The starting design was an antibody Fv that sat across helices, strands and loops of an autophagy-related protein from Pentapetalae. All structures and binding effects described here were computed, not measured.

Target: MSSFKNEFSYEERLEESRDIIAKYPDRVPVIAERYSKTDLPEMEKKKFLVPRDMSVGQFIHILSIRLHLTPGKALFVFVENTLPQTASLMDTVYESFKDEDGFLYMSYSSEKTFGYADIQIHGH

Starting Fv, numbered sequentially along each chain: VH: QVQLVQSGAEVKKPGASVKVSCKASGYNFLDYWMNWVRQAPGQGLEWMGDIHGRSGRTQYDKKFQGRVTMTRDTSISTAYMELSRLRSDDTAVYYCARIVPGSSNKDKDTVWGQGTTVTVSS VL: DIQMTQSPSFLSASVGDRVTITCRASQGIFKYLAWYQQKPEKAPKRLIYAASNLESGVPSRFSGSGSGTEFTLTISSLQPEDFATYYCQQSFEEVLTFGQGTKLEIK

This is the structural model for those sequences.
């Protein structure tokens, strides 16, 4: 379970996501958390209001800057152990994978393979 | 007409608290966030936090976390900002404002209160 | 918090001049940048939202541009009523932040 889900009850998260969407109809609420087995640092802020018309690739770029990554350092962002296409809009990813609490949960890692539990989209 | 009317000026001693009110009219108070912004003499604007009219959910700038409390009374469409453990550098004009991010529809324009001067002196 | 840095802090110009004020964000804020005008002893007034969109009733001599981390406010032909302090403000995150301000004086 994500640390955000551990910190807040379902009712609190649902109310918050509904408030966010009402306030920012052109954005989606995203929780981006560090994959436990990565060498990447943990971000202080994990909640993002991501523009619906932003690509996954643009969002990854925002995260790389927030993480202070050197140029060329790999950064991958996963949803339910799936790598969304970098050209996909965040709106499409959100509507496909949002949690029942209204947040989209994503994990970030320095490795393209999120362990072998992720094998249905990554052949070796 | 959308209007925000704030409570009157306050003079406080260090260590005290102040509570500023902001009464809204001319729009549905429940549908918007009320923002609080302060400005010390000769200084710039400093966002303190906001509160959602319906839910009462708050967001605070980390500078004020632990000292500021924002509340509202939906029955009278009024928002409140309370700042505790006052210091002389809390002397400022305190504004309430309805700020609607990313919108300029004239029914949803930004609206500011007249400001409330809070003076903290020993 | 996202820090917003304006430049210059002070600007003196003549009526009719073209003036440019810049705002830099400490991290990318996409297009979510607003410009405010504040005259002495008055509440601020929003001029521009989403980097480049003019509020209704704002004269067309005002324009905004930029995205990401670098933004500009331009007044194409300065008028006497434009004497004011100007602030940029990001709304990319839930915690809003203002730049430190640019005081524009008319020579």
């Amino acid at each position: 379970m994500s640390s955000f889900k551990n910190e807040f009850s379902y009712e609190e998260r649902l109310e918050e996501s509904r408030d966010i969407i009402a306030k920012y109809p052109d954005r989606v609420p995203v929780i981006a958390e560090r994959y436990s087995k990565t060498d990447l640092p943990e971000m202080e802020k994990k909640k993002f209001l991501v523009p619906r018309d932003m690509s996954v690739g643009q969002f990854i770029h925002i995260l790389s800057i927030r993480l202070h990554l050197t140029p060329g350092k790999a950064l991958f962002v996963f949803v339910e152990n799936t790598l969304p296409q970098t050209a996909s809009l965040m709106d499409t990813v959100y509507e496909s994978f949002k949690d029942e609490d209204g947040f989209l949960y994503m994990s970030y890692s320095s490795e393209k393979t999120f362990g072998y539990a992720d094998i249905q989209i990554h052949g070796h | 007409q959308v209007q925000l009317v704030q409570s009157g000026a306050e003079v406080k001693k260090p260590g005290a608290s102040v509570k500023v009110s902001c009464k809204a009219s001319g729009y549905n108070f429940l549908d918007y966030w009320m923002n609080w912004v302060r400005q010390a003499p000769g200084q710039g604007l400093e966002w303190m936090g906001d509160i959602h009219g319906r839910s009462g959910r708050t967001q605070y700038d980390k500078k004020f976390q632990g000292r500021v409390t924002m509340t509202r009374d939906t029955s009278i469409s009024t928002a409140y900002m309370e700042l505790s453990r006052l210091r002389s550098d809390d002397t400022a004009v305190y504004y309430c404002a309805r700020i609607v991010p990313g919108s300029s529809n004239k029914d949803k324009d930004t609206v500011w209160g007249q400001g409330t001067t809070v003076t903290v002196s020993s | 918090d996202i820090q917003m840095t304006q430049s210059p802090s002070f600007l003196s110009a003549s009526v009719g001049d073209r003036v440019t004020i810049t705002c830099r964000a400490s991290q990318g804020i996409f297009k979510y940048l607003a410009w405010y005008q504040q005259k002495p002893e008055k509440a601020p007034k929003r001029l521009i939202y989403a980097a480049s969109n003019l509020e209704s009733g704002v004269p067309s001599r005002f324009s905004g541009s930029g995205s990401g981390t670098e933004f500009t406010l331009t007044i194409s032909s300065l008028q006497p009523e434009d004497f004011a302090t100007y602030y940029c403000q990001q709304s990319f995150e839930e915690v809003l932040t203002f730049g430190q301000g640019t005081k524009l004086e008319i020579k």

The heavy chain covered one helix, with its Trp33, Asp50 and Pro101 around target Lys23, and its Ser55 and Arg57 facing an acidic patch of target Glu15, Glu16 and Asp19. Light-chain Phe30 and Tyr32 rested on target Pro51, while the backbone of light-chain Ser91 and Phe92 hydrogen-bonded to target Arg27. Light-chain Glu93 and Glu94 met a basic patch of target Lys45, Lys47 and Arg66.

Round 1 changed heavy-chain Ser55 to Lys and Ser103 to Phe, and the design ranked better. Ser55 had offered target Asp19 a hydrogen bond, whereas the longer, positive lysine lay against it and formed salt bridges with both Asp19 and Glu15. Heavy-chain position 103 made no lasting contact before or after. Charge pairing seemed the likely benefit, although neither mutation was tested alone. This design became the parent.

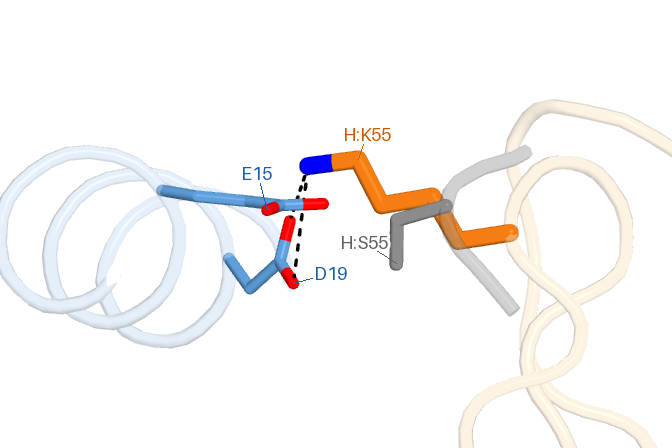
Heavy-chain Ser55 to Lys beside target Glu15 and Asp19, with the old side chain gray, the new one orange and target residues blue. These views use one predicted model apiece and draw its polar contacts as dashes; the text follows the consensus of the predictions, so the two can differ.

Round 2 tried heavy-chain Asp50 to Leu and Gly102 to Tyr, and predicted affinity was far lower. In the parent, Asp50 formed a salt bridge with target Lys23, and Gly102 only grazed target Asp26. The variant could not be placed reliably, but leucine cannot pair with a charge, and tyrosine may have crowded the loop. Both were dropped.

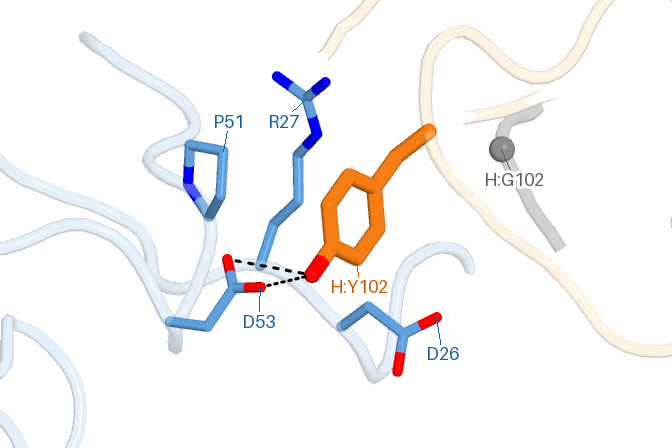
Heavy-chain Gly102 to Tyr, with target Asp26, Arg27, Pro51 and Asp53.

In round 3, heavy-chain Pro101 to Phe and light-chain Phe30 to Trp were together predicted to boost binding. The parent's proline had leaned on target Tyr24, while phenylalanine covered Lys23 too. Tryptophan kept the contacts with target Pro51, Asp53 and Met54 and extended to Gln58. The larger rings probably buried more surface, offsetting losses such as a hydrogen bond from light-chain Tyr32 to target Arg27. Both were carried forward.

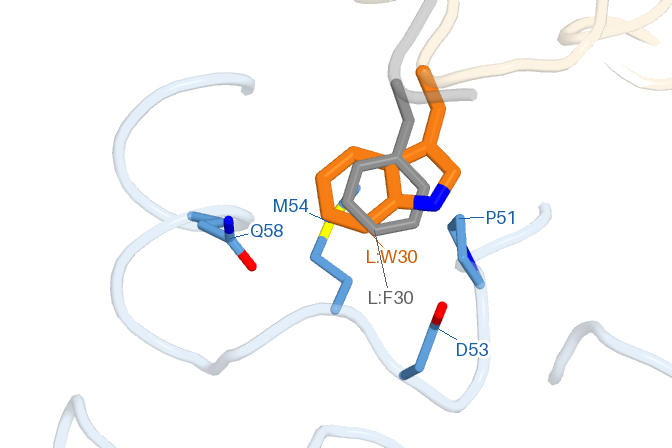
Light-chain Phe30 to Trp, with target Pro51, Asp53, Met54 and Gln58.

Round 4 changed light-chain Trp30 to Tyr and Tyr32 to Met, leaving predicted affinity about the same. Tyr30 gave up target Gln58 but hydrogen-bonded to Asp53. Met32 stayed against target Arg27 and Pro51 while losing Asp26, and light-chain Phe92 picked up target Ile62. Gains and losses apparently balanced, and the parent was retained.

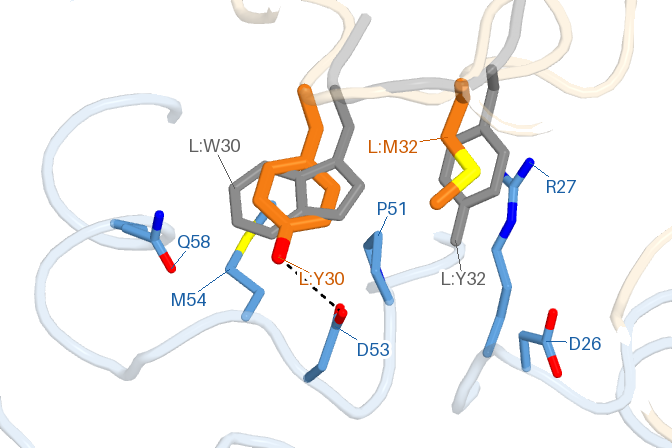
Light-chain Trp30 to Tyr and Tyr32 to Met, with target Asp26, Arg27, Pro51, Asp53 and Gln58.

Round 5 combined heavy-chain Asn105 to Asp with light-chain Phe92 to Gln and ranked far worse. Asn105 had scarcely reached target Lys23, and Phe92 had held target Arg27 through its backbone. Glutamine could in principle make the same bond, and no trustworthy complex emerged, so the contacts left the drop unexplained. Neither mutation was kept.

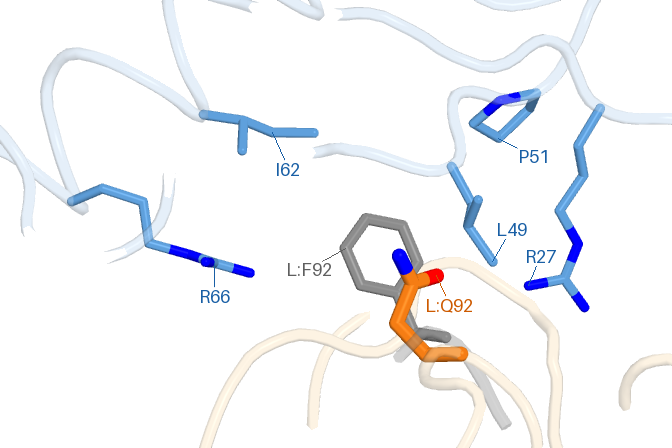
Light-chain Phe92 to Gln, with target Arg27, Leu49, Pro51, Ile62 and Arg66.

Round 6 changed heavy-chain Leu30 to Thr, Trp33 to Ser and His52 to Gly, and predicted affinity was higher. Trp33 had pressed against target Asp19 and Lys23, whereas serine hydrogen-bonded to Lys23. Glycine gave up only the histidine's faint touch on target Asp19, and neither Leu30 nor Thr30 made a stable contact.

Nearby, heavy-chain Arg54 gained a salt bridge to target Glu15 and a backbone hydrogen bond to Asp19, while heavy-chain Lys55 let go of that aspartate. Removing bulky rings may have let the loop settle differently on the acidic helix, though no single mutation could be credited. All three went into the new parent.

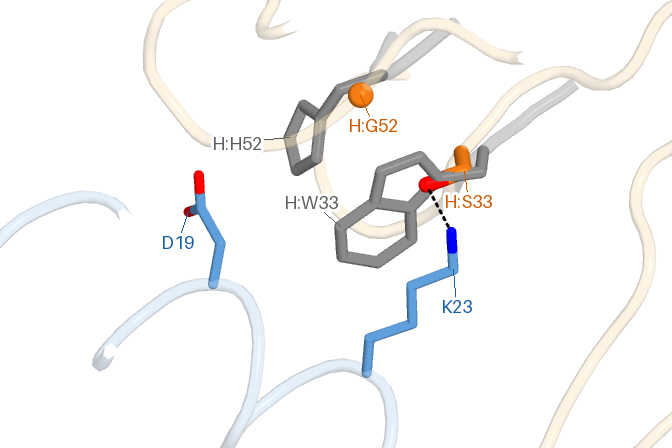
Heavy-chain Trp33 to Ser and His52 to Gly, with target Asp19 and Lys23.

In round 7, heavy-chain Arg57 to Tyr, Phe101 to His and Phe103 to Arg were predicted to diminish binding sharply. Tyrosine lost both the salt bridge to target Asp19 and the packing against Glu16. His101 still met target Lys23 and Tyr24, but Arg103 no longer rested on target Asp26, despite its complementary charge. The missing salt bridge was a plausible contributor, and the parent stayed.

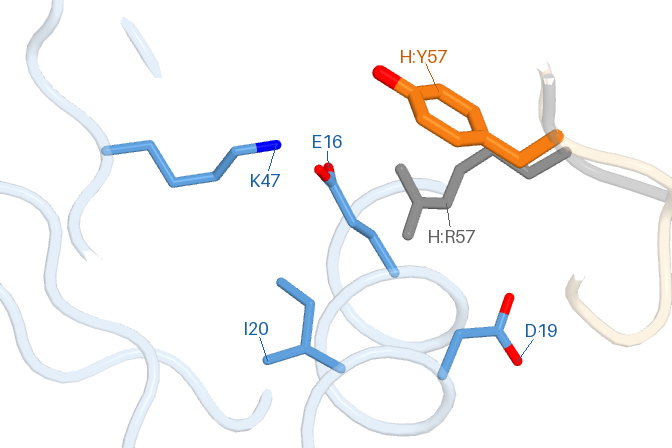
Heavy-chain Arg57 to Tyr, with target Glu16, Asp19, Ile20 and Lys47.

Round 8, light-chain Trp30 to Thr and Tyr32 to Trp, ranked far worse. Threonine kept target Pro51 and Met54 and traded Gln58 for Ile62. Trp32 lost target Asp26, and the backbone bond from light-chain Phe92 to target Arg27 disappeared. New contacts, including a salt bridge from light-chain Lys31 to target Asp53, did not compensate. Moving the bulk from position 30 to 32 may have unsettled the light-chain loops, and the variant was discarded.

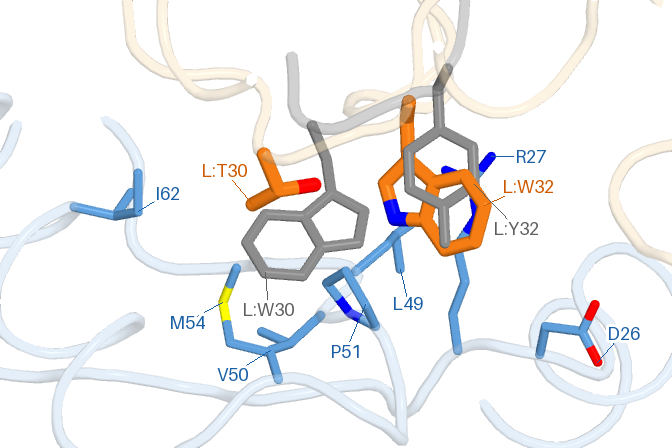
Light-chain Trp30 to Thr and Tyr32 to Trp, with target Asp26, Arg27, Pro51, Met54 and Ile62.

With heavy-chain Asp50 to Thr and Phe103 to Glu in round 9, predicted affinity was lower. Threonine merely brushed target Lys23 where aspartate had formed a salt bridge. Glu103 lost the contact with target Asp26, perhaps through charge repulsion. Heavy-chain Arg54 and Arg57 also lost their bonds to target Asp19, suggesting that the disturbance spread along the helix. The parent was unchanged.

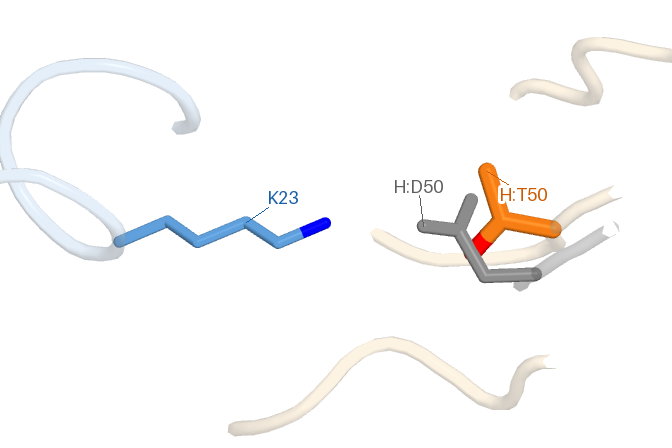
Heavy-chain Asp50 to Thr, with target Lys23.

Round 10 changed heavy-chain Ser33 to Ala and Arg57 to Asn, and the result ranked far worse. Alanine touched target Lys23 but had no hydroxyl to bond with it. Asparagine replaced the salt bridge to target Asp19 with a hydrogen bond and no longer reached Glu16. Light-chain Tyr32 also lost its hydrogen bond to target Asp26. A short, neutral side chain seemed a poor substitute for arginine on this acidic surface, and both mutations were dropped.

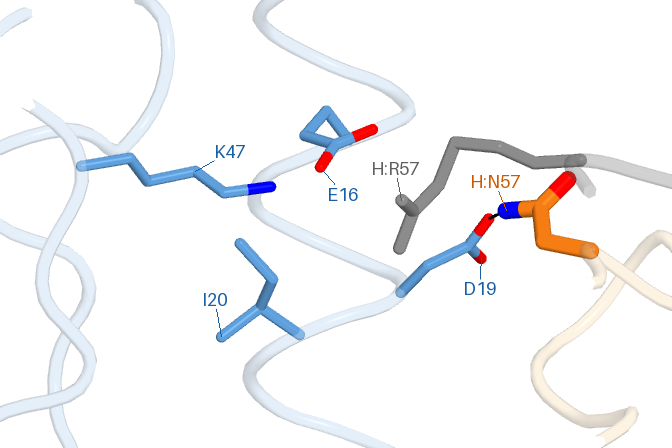
Heavy-chain Arg57 to Asn, with target Glu16, Asp19, Ile20 and Lys47.

Round 11 paired heavy-chain Arg57 to Asn with light-chain Phe92 to Pro, which was predicted to diminish binding greatly. No dependable binding arrangement was found. The arginine that paired with target Asp19 was gone again, and proline may have distorted the backbone that held target Arg27. The parent remained.

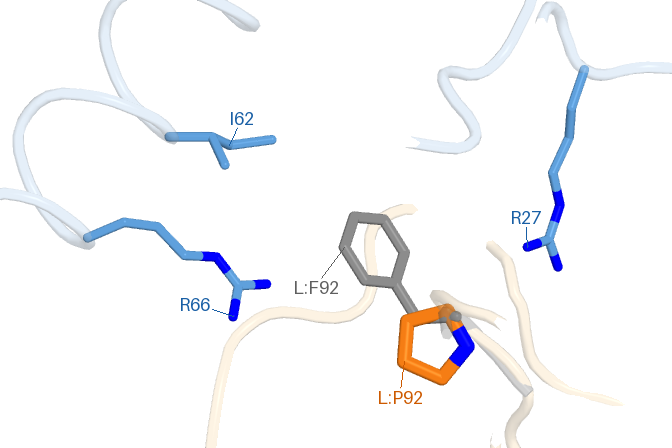
Light-chain Phe92 to Pro, with target Arg27, Ile62 and Arg66.

Round 12 tested light-chain Trp30 to Phe and Tyr32 to Leu, and predicted affinity was much lower. Phe30 retained target Pro51 and Met54 but lost Gln58, while Leu32 kept only target Pro51. The tolerated pair in round 4 had also given up target Gln58 and Asp26, but it had preserved packing on Arg27 and added a hydrogen bond to Asp53. That difference may explain the gap. Neither mutation was kept.

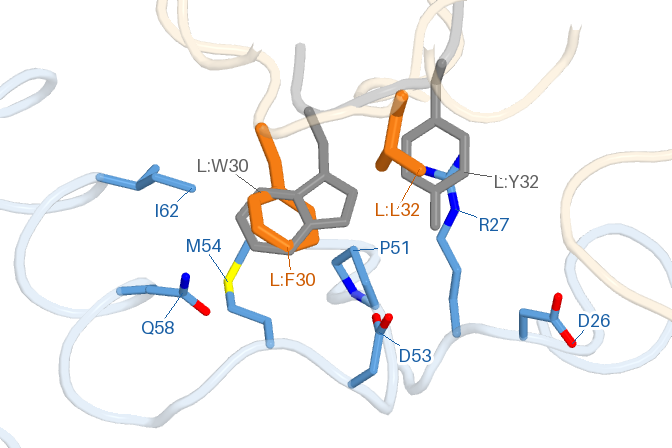
Light-chain Trp30 to Phe and Tyr32 to Leu, with target Asp26, Arg27, Pro51, Met54 and Gln58.

Round 13 brought together heavy-chain Gly53 to Lys, light-chain Trp30 to Tyr and light-chain Glu93 to Arg, and ranked far worse. Its position on the target was too uncertain to read. Gly53 had only skimmed target Asp19, and Tyr30 had been tolerated in round 4. Suspicion therefore fell mainly on Arg93, which put a positive charge where glutamate had paired with target Lys45 and Arg66, although replacing the glycine could also have strained its loop. The parent stood.

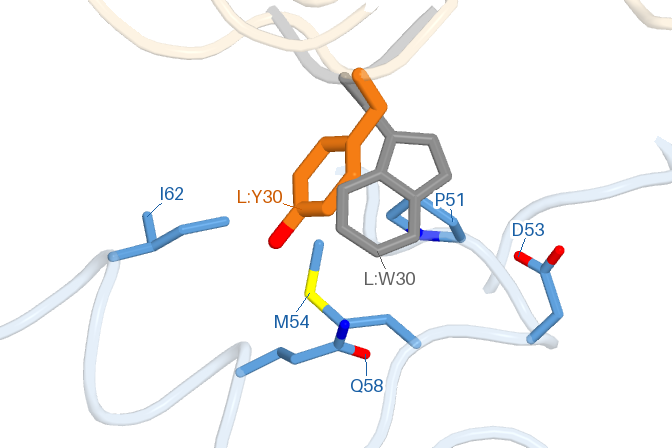
Light-chain Trp30 to Tyr, overlaid on the parent's pose, with target Pro51, Asp53, Met54, Gln58 and Ile62.

In round 14, heavy-chain Arg54 to Gly and light-chain Glu94 to Arg gave far lower predicted affinity. Arg54 had engaged target Glu15 and Asp19. Glu94, although close to the like-charged target Glu16, had paired with Lys47 and rested on Leu49. The variant yielded no reliable complex, but losing both salt bridges probably outweighed any relief of that repulsion. These mutations were dropped too.

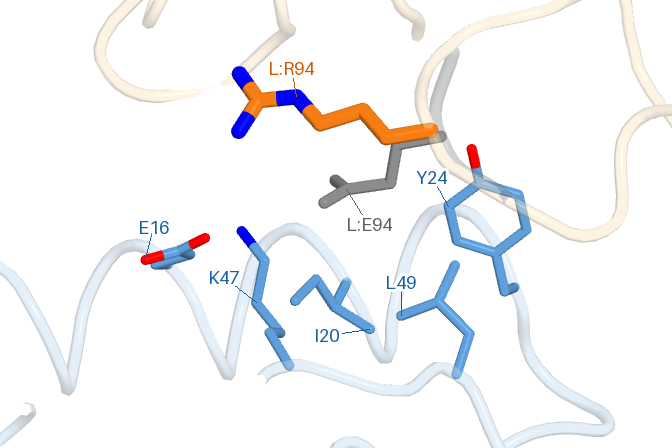
Light-chain Glu94 to Arg, overlaid on the parent's pose, with target Glu16, Ile20, Tyr24, Lys47 and Leu49.

The best design was the one from round 6, which ranked far better than the start and had a confidently predicted interface. It carried heavy-chain Thr30, Ser33, Gly52, Lys55, Phe101 and Phe103, plus light-chain Trp30.

Final Fv: VH: QVQLVQSGAEVKKPGASVKVSCKASGYNFTDYSMNWVRQAPGQGLEWMGDIGGRKGRTQYDKKFQGRVTMTRDTSISTAYMELSRLRSDDTAVYYCARIVFGFSNKDKDTVWGQGTTVTVSS VL: DIQMTQSPSFLSASVGDRVTITCRASQGIWKYLAWYQQKPEKAPKRLIYAASNLESGVPSRFSGSGSGTEFTLTISSLQPEDFATYYCQQSFEEVLTFGQGTKLEIK

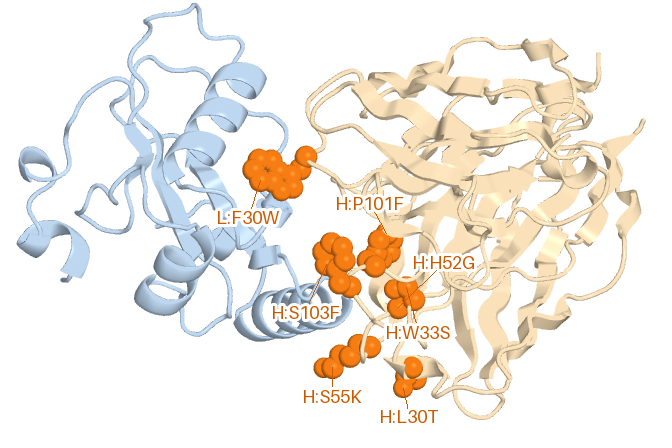
The whole final complex, with the target pale blue, the binder pale orange and side chains that differ from the start as orange spheres.

Since mutations always came in groups, the preferences at individual positions are inferences. On the heavy chain, the predictions favored positive side chains at 54, 55 and 57 facing target Glu15, Glu16 and Asp19, with small residues nearby at 33 and 52. Target Lys23 was best served by heavy-chain Asp50, Ser33 and Phe101, whose ring also covered target Tyr24.

On the light chain, they favored a large aromatic at 30 over target Pro51 and Met54, and Tyr32 against target Asp26 and Arg27, with light-chain Tyr30 plus Met32 a comparable alternative. They also favored keeping light-chain Phe92, and the glutamates at 93 and 94 opposite target Lys45, Lys47 and Arg66. The changes to avoid were reversing those charges, neutralizing heavy-chain Asp50, Arg54 or Arg57, and disturbing the light-chain contacts around target Arg27.